Reading a binder interface on a PIN domain, one mutant at a time

What stands out on this target's surface? A phenylalanine on one of its helices, a greasy aromatic ring open to a partner. Nearby lie two neighboring arginines and a run of small residues, and an aspartate sits at the far side of the site.

What is the target? It is a PIN domain-containing protein from Streptomycetaceae, and the chain shown may be one domain of it.

Target sequence: MKVVVYDTGMLMALVSQDRRAHTLHKGFVAAGGHQPIVPGPALSQAWRTSPKTAYAWKRLLADVVVYPGARTRVITDQVPRCLSCAGGMTIESWKTIGDMIGTAALPPKKRPDPVDVLAVFVAAAHGGGSVLTSDADDIEAYAATLSGVDVAAVRI

What is the starting binder? It is a minibinder of 68 residues, built from helices.

Starting binder sequence: GVDELIRLAKEVEKDPDSKAFPTLVDLFAAAVDLQLAVEGKDSEKAERMKRKVKALKADLIRQMGKYM

Predicted complex (target, then binder):
């Protein structure tokens, strides 16, 4: 099942109450299907304890799946199970990310961001999808290292 | 508006291998940009986004027609 994945930039926009990001997020949740996916390291980059953002974080984390993670938030009386989320990361997963980093066609002197590469990997592990990102060109470069799966970027 | 986008999203989900999914996400983004441009009274951006929404919706319907 194809998915949307949020990078750190999308998370920052959501918790700072960016109206465009928030409206997109509500649309994805309302459309149903797989919950939006947040890579765990992207959460780590964006998470800060603050009274100003605490409610935004609570609402956001209730709507999404953090990957890799053992627990999926149940929104209805049904318990949705995604085998791709449950599968988690393996040594081969991390080696694949390393290969993506090593082959991505970025501008000269620009270093790859392993967290954004992970966002692309997570989308691919679900059969493809879209990464919502502030760095769409970079996401497209990481996606181009993969074959047999389509991962698009949506600039926020 | 939004109800139509949700209906289209549910049709796209019927084919998990569909090339329509990236178009659907782009359509959501363009629809949001249109909504914000209208609310902000930016008539040039609103007209530009209205054309983009129309084009993306047409693309989406064409992509989905392969499976209907």
């Amino acid at each position: 099942m194809k998915v949307v994945v949020y990078d750190t930039g999308m998370l920052m926009a959501l918790v700072s109450q960016d109206r465009r990001a928030h409206t997109l997020h509500k649309g994805f949740v309302a459309a149903g299907g797989h919950q939006p996916i947040v890579p765990g390291p992207a959460l780590s980059q964006a998470w800060r304890t603050s009274p100003k953002t605490a409610y935004a974080w609570k609402r956001l984390l209730a709507d999404v799946v953090v990957y890799p993670g053992a627990r999926t938030r149940v929104i209805t009386d049904q318990v949705p199970r995604c085998l791709s989320c449950a599968g988690g990361m393996t040594i081969e997963s991390w080696k694949t990310i390393g290969d993506m980093i090593g082959t991505a066609a970025l501008p000269p002197k620009k270093r790859p961001d392993p967290v954004d590469v992970l966002a692309v990997f997570v989308a691919a592990a679900h059969g493809g999808g879209s990464v919502l990102t502030s760095d769409a060109d970079d996401i497209e470069a990481y996606a181009a290292t993969l074959s047999g799966v389509d991962v698009a970027a949506v600039r926020i | 508006g939004v109800d139509e986008l949700i209906r289209l999203a549910k049709e796209v989900e019927k084919d998990p291998d569909s090339k329509a999914f990236p178009t659907l996400v782009d359509l959501f983004a363009a629809a949001v940009d249109l909504q914000l441009a209208v609310e902000g009274k930016d008539s040039e951006k609103a007209e530009r986004m209205k054309r983009k929404v129309k084009a993306l919706k047409a693309d989406l319907i064409r992509q989905m027609g392969k499976y209907m």

How do the two fit together at the start? The target's phenylalanine is Phe28, its arginines are Arg19 and Arg20, and its aspartate is Asp150. Most contacts come from the binder's helix 2. Binder Phe21 lies on target Lys2, Val3, Val4 and Gly129, binder Phe28 meets target Gly27 and Phe28, and binder Asp33 and Glu39 form salt bridges with Arg20 and Arg19.

How far can these answers be trusted? All structures and outcomes here are computed by a prediction model, not measured, and real binding may differ. Each mutant is compared with the incumbent, the best design so far.

1. What happens when phenylalanine 28 to tyrosine and glutamate 39 to methionine, both in helix 2, are made together?
Prediction: the mutant ranks far worse, and the starting design remains the incumbent. Before the edits, binder Phe28 lies against target Gly27 and Phe28, and Glu39 pairs with Arg19. Afterward the model finds no reliable placement for either new side chain. Methionine has no charge to offer Arg19, which may contribute, but the two edits cannot be separated here.

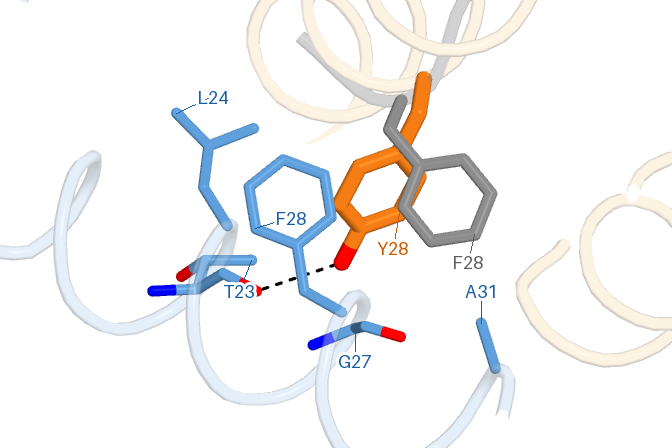
Binder phenylalanine 28 (gray) to tyrosine (orange), with target Thr23, Leu24, Gly27, Phe28 and Ala31 in blue. Here and below, any dashes link polar atoms that lie close in one sampled model; the text goes by what most predictions agree on, which may be fewer bonds.

2. What does leucine 8 to glutamine, in helix 1, do by itself?
Prediction: the mutant ranks worse, so the incumbent is unchanged. Neither leucine nor glutamine has a lasting contact with the target at this position. Binder Phe28 does pick up target Leu24, yet that does not bring a better rank. The contacts leave the drop unexplained.

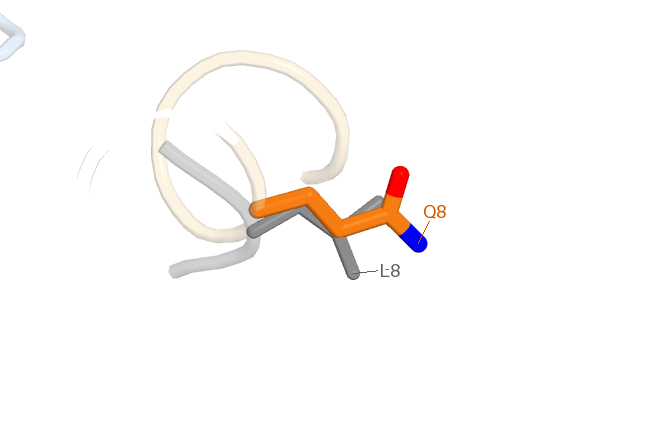
Binder leucine 8 to glutamine, with no target residue close enough to be drawn.

3. What if aspartate 17 to tyrosine, in the loop before helix 2, is combined with phenylalanine 28 to tyrosine?
Prediction: predicted binding is far weaker, and the incumbent stays. Asp17 only grazes target Lys2, and its replacement loses even that. Tyr28 is well placed: it touches Leu24, Gly27 and Phe28, and its side chain hydrogen-bonds to the backbone of Thr23 and Gly27. Even so, the mutant falls far behind. Perhaps the added polar hydroxyl suits this greasy spot poorly, though the edit at 17 may share the blame.

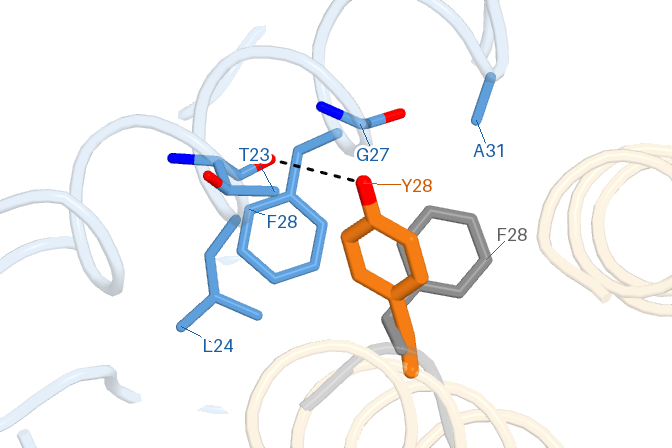
Binder phenylalanine 28 to tyrosine, with target Thr23, Leu24, Gly27, Phe28 and Ala31.

4. How does leucine 8 to glutamine fare when joined by proline 22 to threonine, near the start of helix 2?
Prediction: the mutant ranks better and becomes the new incumbent, carrying both edits. Pro22 has only slight contact with target Ser130 and Ala152, while Thr22 sits against Gly129 and Ala152. Elsewhere, binder Lys19 reaches Asp150 and Phe28 reaches Leu24, while Val32 lets go of Arg20. Glutamine 8 alone ranks worse, so the gain depends on threonine being present, plausibly through its closer fit to the target strands.

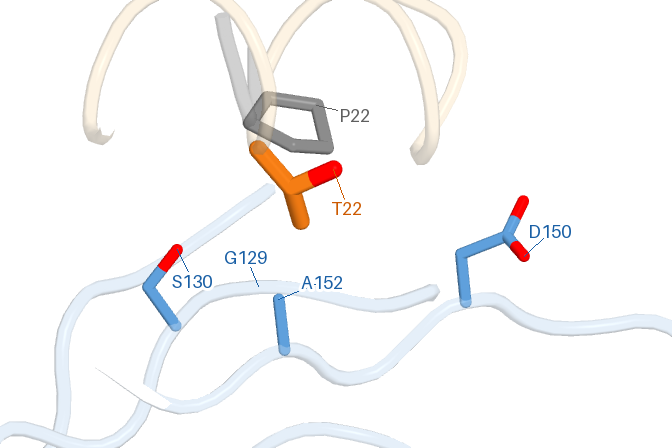
Binder proline 22 to threonine, with target Gly129, Ser130, Asp150 and Ala152.

5. What follows from isoleucine 6 to valine, in helix 1, together with alanine 29 to isoleucine, in helix 2?
Prediction: predicted affinity falls by a large margin, and the mutant is set aside. Val6 still meets target Ala30. Ile29 gains firmer contact with Leu24 and Val154 than the small alanine had. Meanwhile binder Lys19 loses Asp150, Phe21 loses Val4 and Thr22 loses Gly129. One reading is that the bulkier residue at 29 crowds the interface and costs contacts elsewhere, but valine 6 is a second suspect.

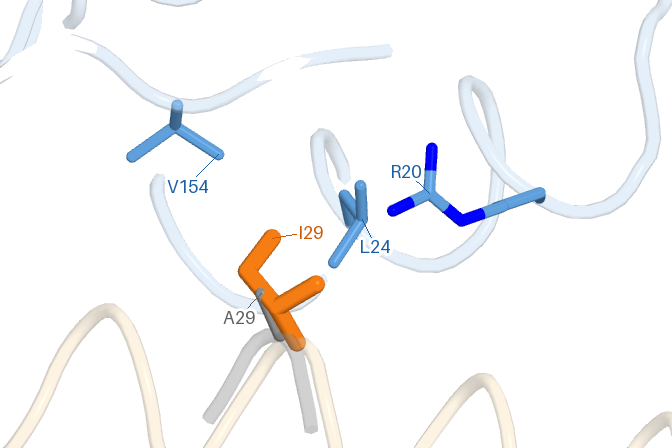
Binder alanine 29 to isoleucine, with target Arg20, Leu24 and Val154.

6. What does alanine 29 to leucine do with no other edit?
Prediction: this mutant, too, ranks far worse, and the incumbent holds. Ala29 lightly touches Arg20, Leu24 and Val154, whereas the model cannot settle on a trustworthy position for Leu29. With no second edit to share the blame, the result suggests that a larger side chain does not fit here.

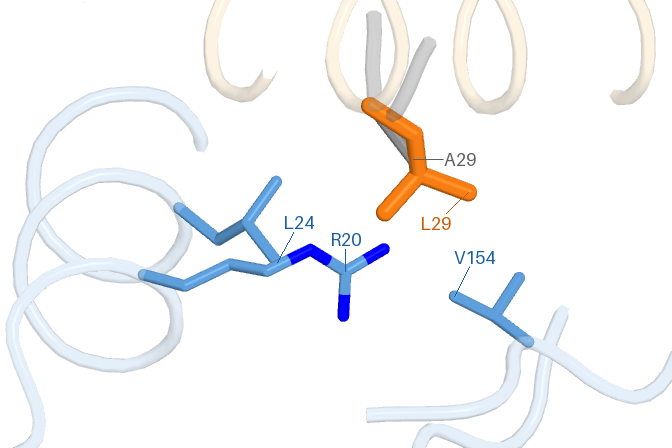
Binder alanine 29 to leucine, with target Arg20, Leu24 and Val154.

7. What changes with serine 18 to aspartate, in the loop leading into helix 2?
Prediction: the mutant ranks better, and aspartate 18 is carried forward in a new incumbent. Ser18 hydrogen-bonds to Asp150, both to its side chain and to its backbone. Asp18 gives these up, and its own backbone bonds to Lys2 instead. The binder shifts on the target, and Thr22 now contacts and hydrogen-bonds to Asp150. That new bond may partly make up for the lost ones, but the contacts do not fully account for the gain.

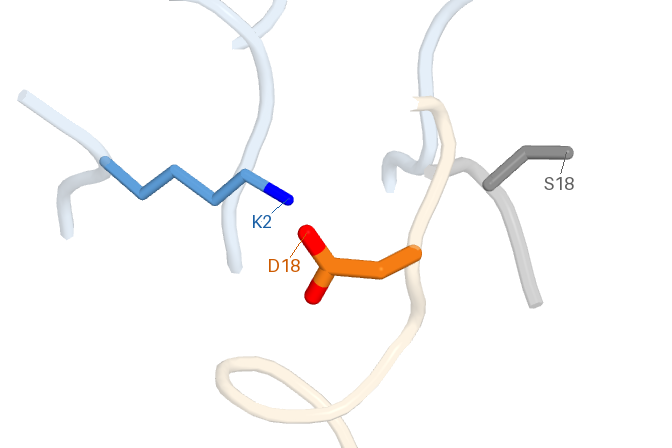
Binder serine 18 to aspartate, with the old binder laid onto the new pose and target Lys2 drawn.

8. What if aspartate 18 goes back to serine while threonine 22 to phenylalanine is made as well?
Prediction: predicted binding is weaker, and the incumbent keeps its place. Ser18 only brushes Lys2. Phe22 covers more of the target, touching Lys2, Gly129, Asp150 and Ala152, but it has no hydroxyl with which to keep threonine's hydrogen bond to Asp150. The pose moves: Ile6 gains Ala30 and Val32 gains Arg20, while Lys19 loses Asp150, Phe21 loses Val4 and Val25 loses Ser130. The lost polar bond may matter, but so may the return to serine.

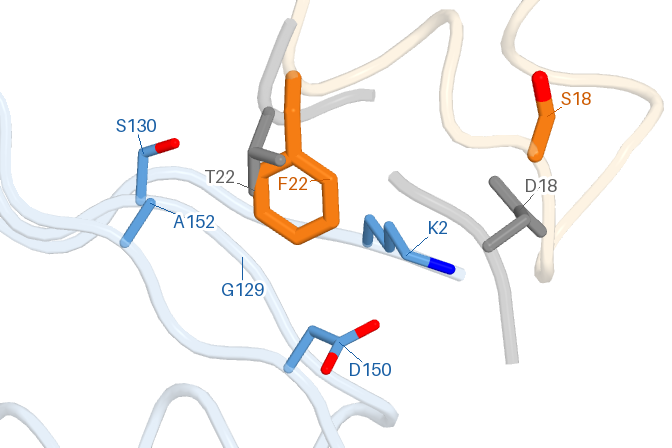
Binder aspartate 18 to serine and threonine 22 to phenylalanine, with target Lys2, Gly129, Ser130, Asp150 and Ala152.

9. Does leucine 5 to methionine, in helix 1, make a difference?
Prediction: hardly any; the mutant ranks about level with the incumbent, which is kept. Neither side chain has a lasting contact with the target. Both are greasy and of similar size, which fits the flat result.

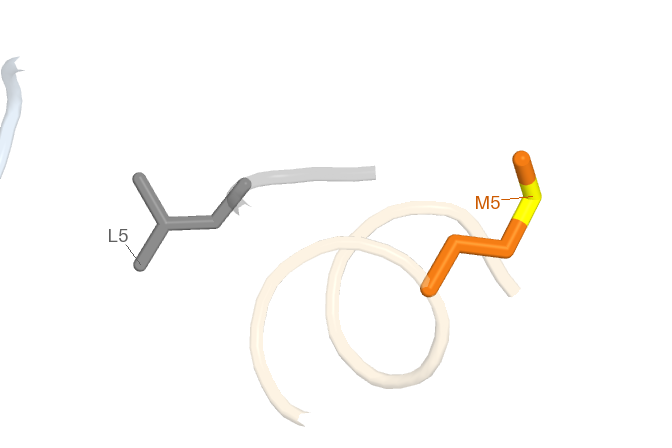
Binder leucine 5 to methionine, with the old binder laid onto the new pose and no target residue close enough to be drawn.

10. What does alanine 37 to glutamate, in helix 2, do?
Prediction: the mutant ranks far better and becomes the incumbent. Neither alanine nor glutamate touches the target in a lasting way, so the effect is indirect. The pose shifts, and Ile61 in the binder's helix 3 comes to rest on target Gly27, Ala30 and Ala31, while the backbone bond from Asp18 to Lys2 disappears. The new greasy contact probably supports the gain, though the contacts do not show how glutamate brings it about.

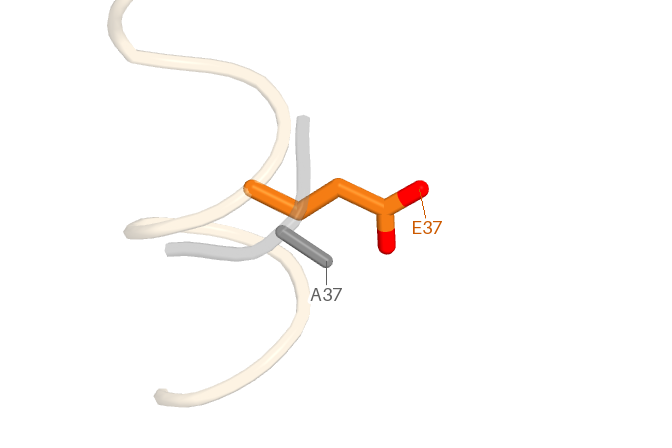
Binder alanine 37 to glutamate, with no target residue close enough to be drawn.

11. What happens with phenylalanine 21 to arginine and glutamate 39 to histidine, both in helix 2?
Prediction: predicted affinity drops sharply, and the incumbent is unchanged. Phe21 had covered Lys2, Val3, Val4 and Gly129, and Glu39 had paired with Arg19. The model places neither replacement with confidence. An arginine at 21 would bring positive charge toward the target's Lys2, a likely handicap, but the loss of the acid at 39 could also count.

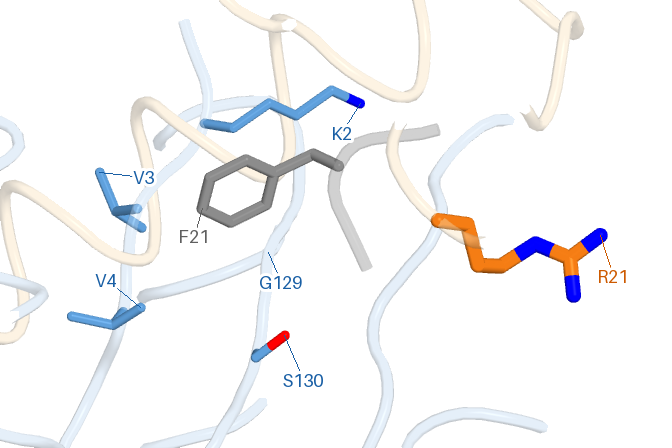
Binder phenylalanine 21 to arginine, laid onto the earlier design's pose, with target Lys2, Val3, Val4, Gly129 and Ser130.

12. And if the same two positions take phenylalanine 21 to tryptophan and glutamate 39 to aspartate?
Prediction: the mutant comes out about even with the incumbent, which stays. Trp21 keeps Lys2, Val4 and Gly129 and adds a hydrogen bond to Ser130, while Asp39 keeps the salt bridge with Arg19. Val32 gains Arg20 and Met68 gains Gly33. Against that, Lys19 loses Asp150, Thr22 loses its bond to Asp150 and its contact with Gly129, and Asp18 now sits near Asp150, a pairing of like charges. Keeping an aromatic ring and an acid in these places probably preserves most of the interface.

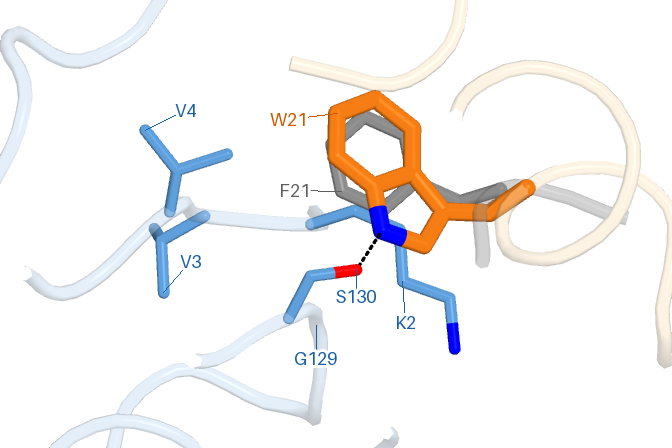
Binder phenylalanine 21 to tryptophan, with target Lys2, Val3, Val4, Gly129 and Ser130.

13. What about glutamine 35 to histidine, also in helix 2?
Prediction: there is no real change in rank, and the edit is not carried forward. Gln35 has only a passing contact with Thr23, and His35 has none that lasts. With so little at stake, a level result is unsurprising.

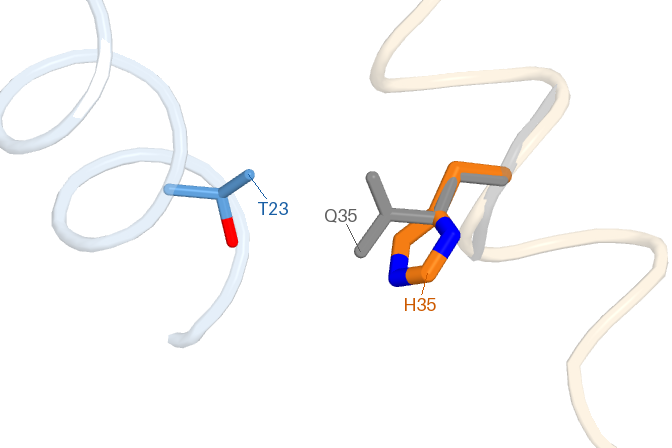
Binder glutamine 35 to histidine, with target Thr23.

14. What does methionine 68 to arginine, at the very end of the binder, do?
Prediction: the mutant ranks far worse, leaving the incumbent in place. Met68 shares a backbone-to-backbone hydrogen bond with target His34, and Arg68 does not keep it. The pose also shifts: Ile61 loses Gly27, Ala30 and Ala31, while the backbone of Asp18 bonds to Lys2 again. Losing helix 3's greasy contact likely hurts, since the same contact appeared alongside the gain from glutamate 37.

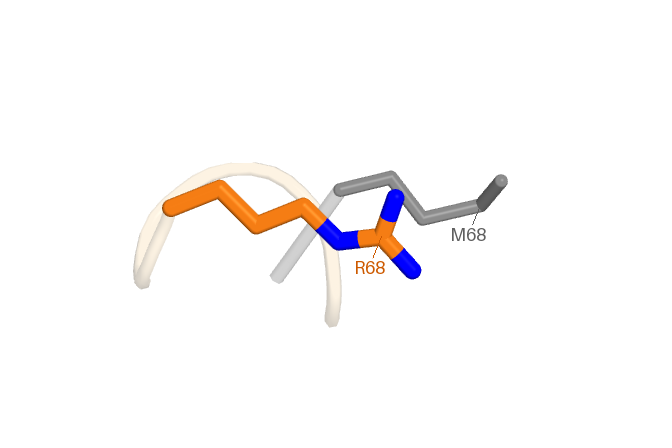
Binder methionine 68 to arginine, with the old binder laid onto the new pose and no target residue close enough to be drawn.

15. What if phenylalanine 28 to isoleucine and leucine 36 to isoleucine are made together in helix 2?
Prediction: predicted binding is much weaker, and the incumbent survives. Phe28 had met Leu24 and Gly27, and Leu36 had lain along Arg20. Neither isoleucine gets a dependable position. Isoleucine is greasy but has no aromatic ring, which may be what position 28 misses; the share due to position 36 is unknown.

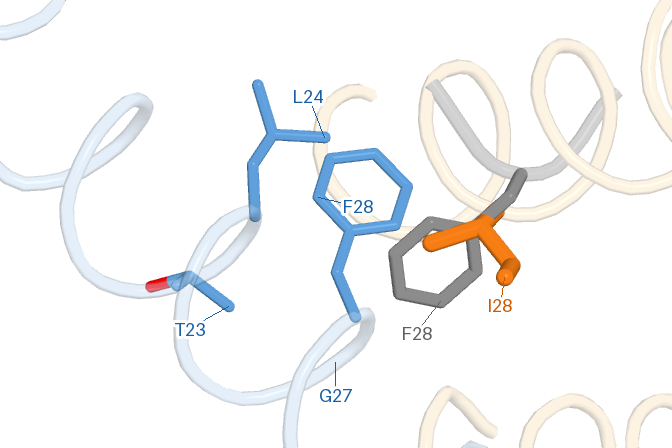
Binder phenylalanine 28 to isoleucine, with target Thr23, Leu24, Gly27 and Phe28.

16. What does lysine 19 to arginine, in the loop before helix 2, change?
Prediction: the rank stays about the same, and lysine is retained. Lys19 rests against Asp150; Arg19 does so too and adds a salt bridge. Both side chains are positively charged, so either suits the acidic Asp150, and the extra salt bridge brings no clear advantage.

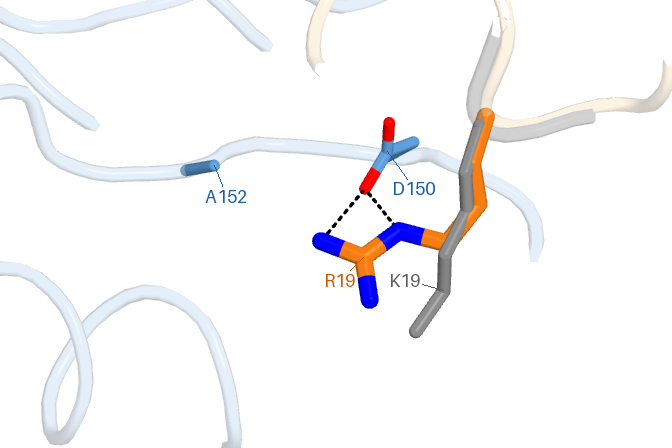
Binder lysine 19 to arginine, with target Asp150 and Ala152.

17. And methionine 64 to isoleucine, in helix 3?
Prediction: the mutant and the incumbent rank about equally, so methionine stays. Met64 touches target Phe28, whereas Ile64 touches Ala31 instead. One greasy contact replaces another, which is consistent with the even result.

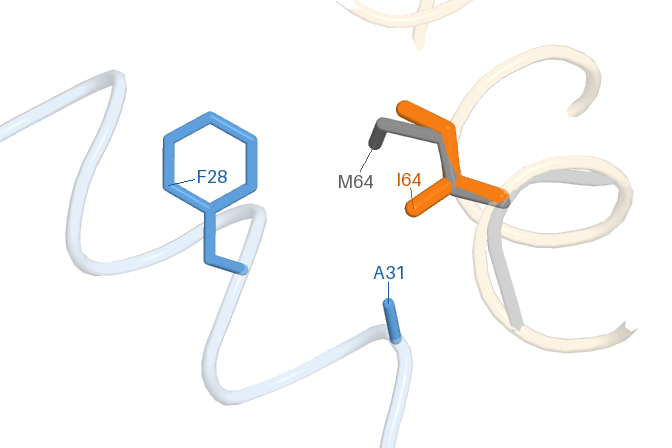
Binder methionine 64 to isoleucine, with target Phe28 and Ala31.

Which design is best overall? It is the incumbent set by glutamate 37, which differs from the start by leucine 8 to glutamine, proline 22 to threonine, serine 18 to aspartate and alanine 37 to glutamate. It ranks far better than the start, and its interface is predicted with confidence.

Best design sequence: GVDELIRQAKEVEKDPDDKAFTTLVDLFAAAVDLQLEVEGKDSEKAERMKRKVKALKADLIRQMGKYM

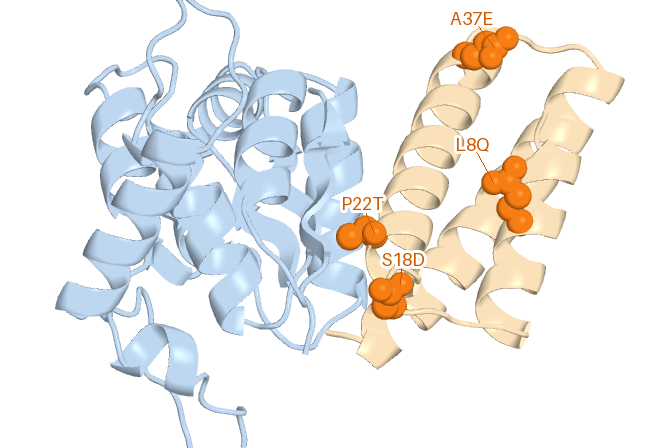
The whole final complex, with the target in pale blue, the binder in pale orange and the side chains that differ from the start as orange spheres.

What does this target want from a binder? The predictions favor a helix 2 that is greasy at its center and charged where it meets charge. Position 28 appears to need phenylalanine: tyrosine and isoleucine both go with large losses, though always beside another edit. Position 29 should stay small, since leucine alone costs a great deal. Position 21 favors a large aromatic, either phenylalanine or tryptophan, over arginine.

Where does charge belong? An acid at 39 suits Arg19, with glutamate and aspartate both workable; the mutants without one rank far worse, but each carries a second edit. Asp33 pairs with Arg20 and is untested. A positive residue at 19 suits Asp150, and threonine at 22 can hydrogen-bond to that same aspartate.

What does helix 3 add? Ile61 covers the small residues Gly27, Ala30 and Ala31, and position 64 accepts methionine or isoleucine. Met68 is best left alone, as arginine there goes with the loss of Ile61's contacts.

What should be avoided? The predictions disfavor bulk at 29, and they caution against polar or ringless replacements at 28 and positive charge at 21. They also warn against judging an edit by its contacts alone: glutamate 37 touches nothing on the target yet goes with a large gain, while tyrosine 28 adds hydrogen bonds in a mutant that ranks far worse.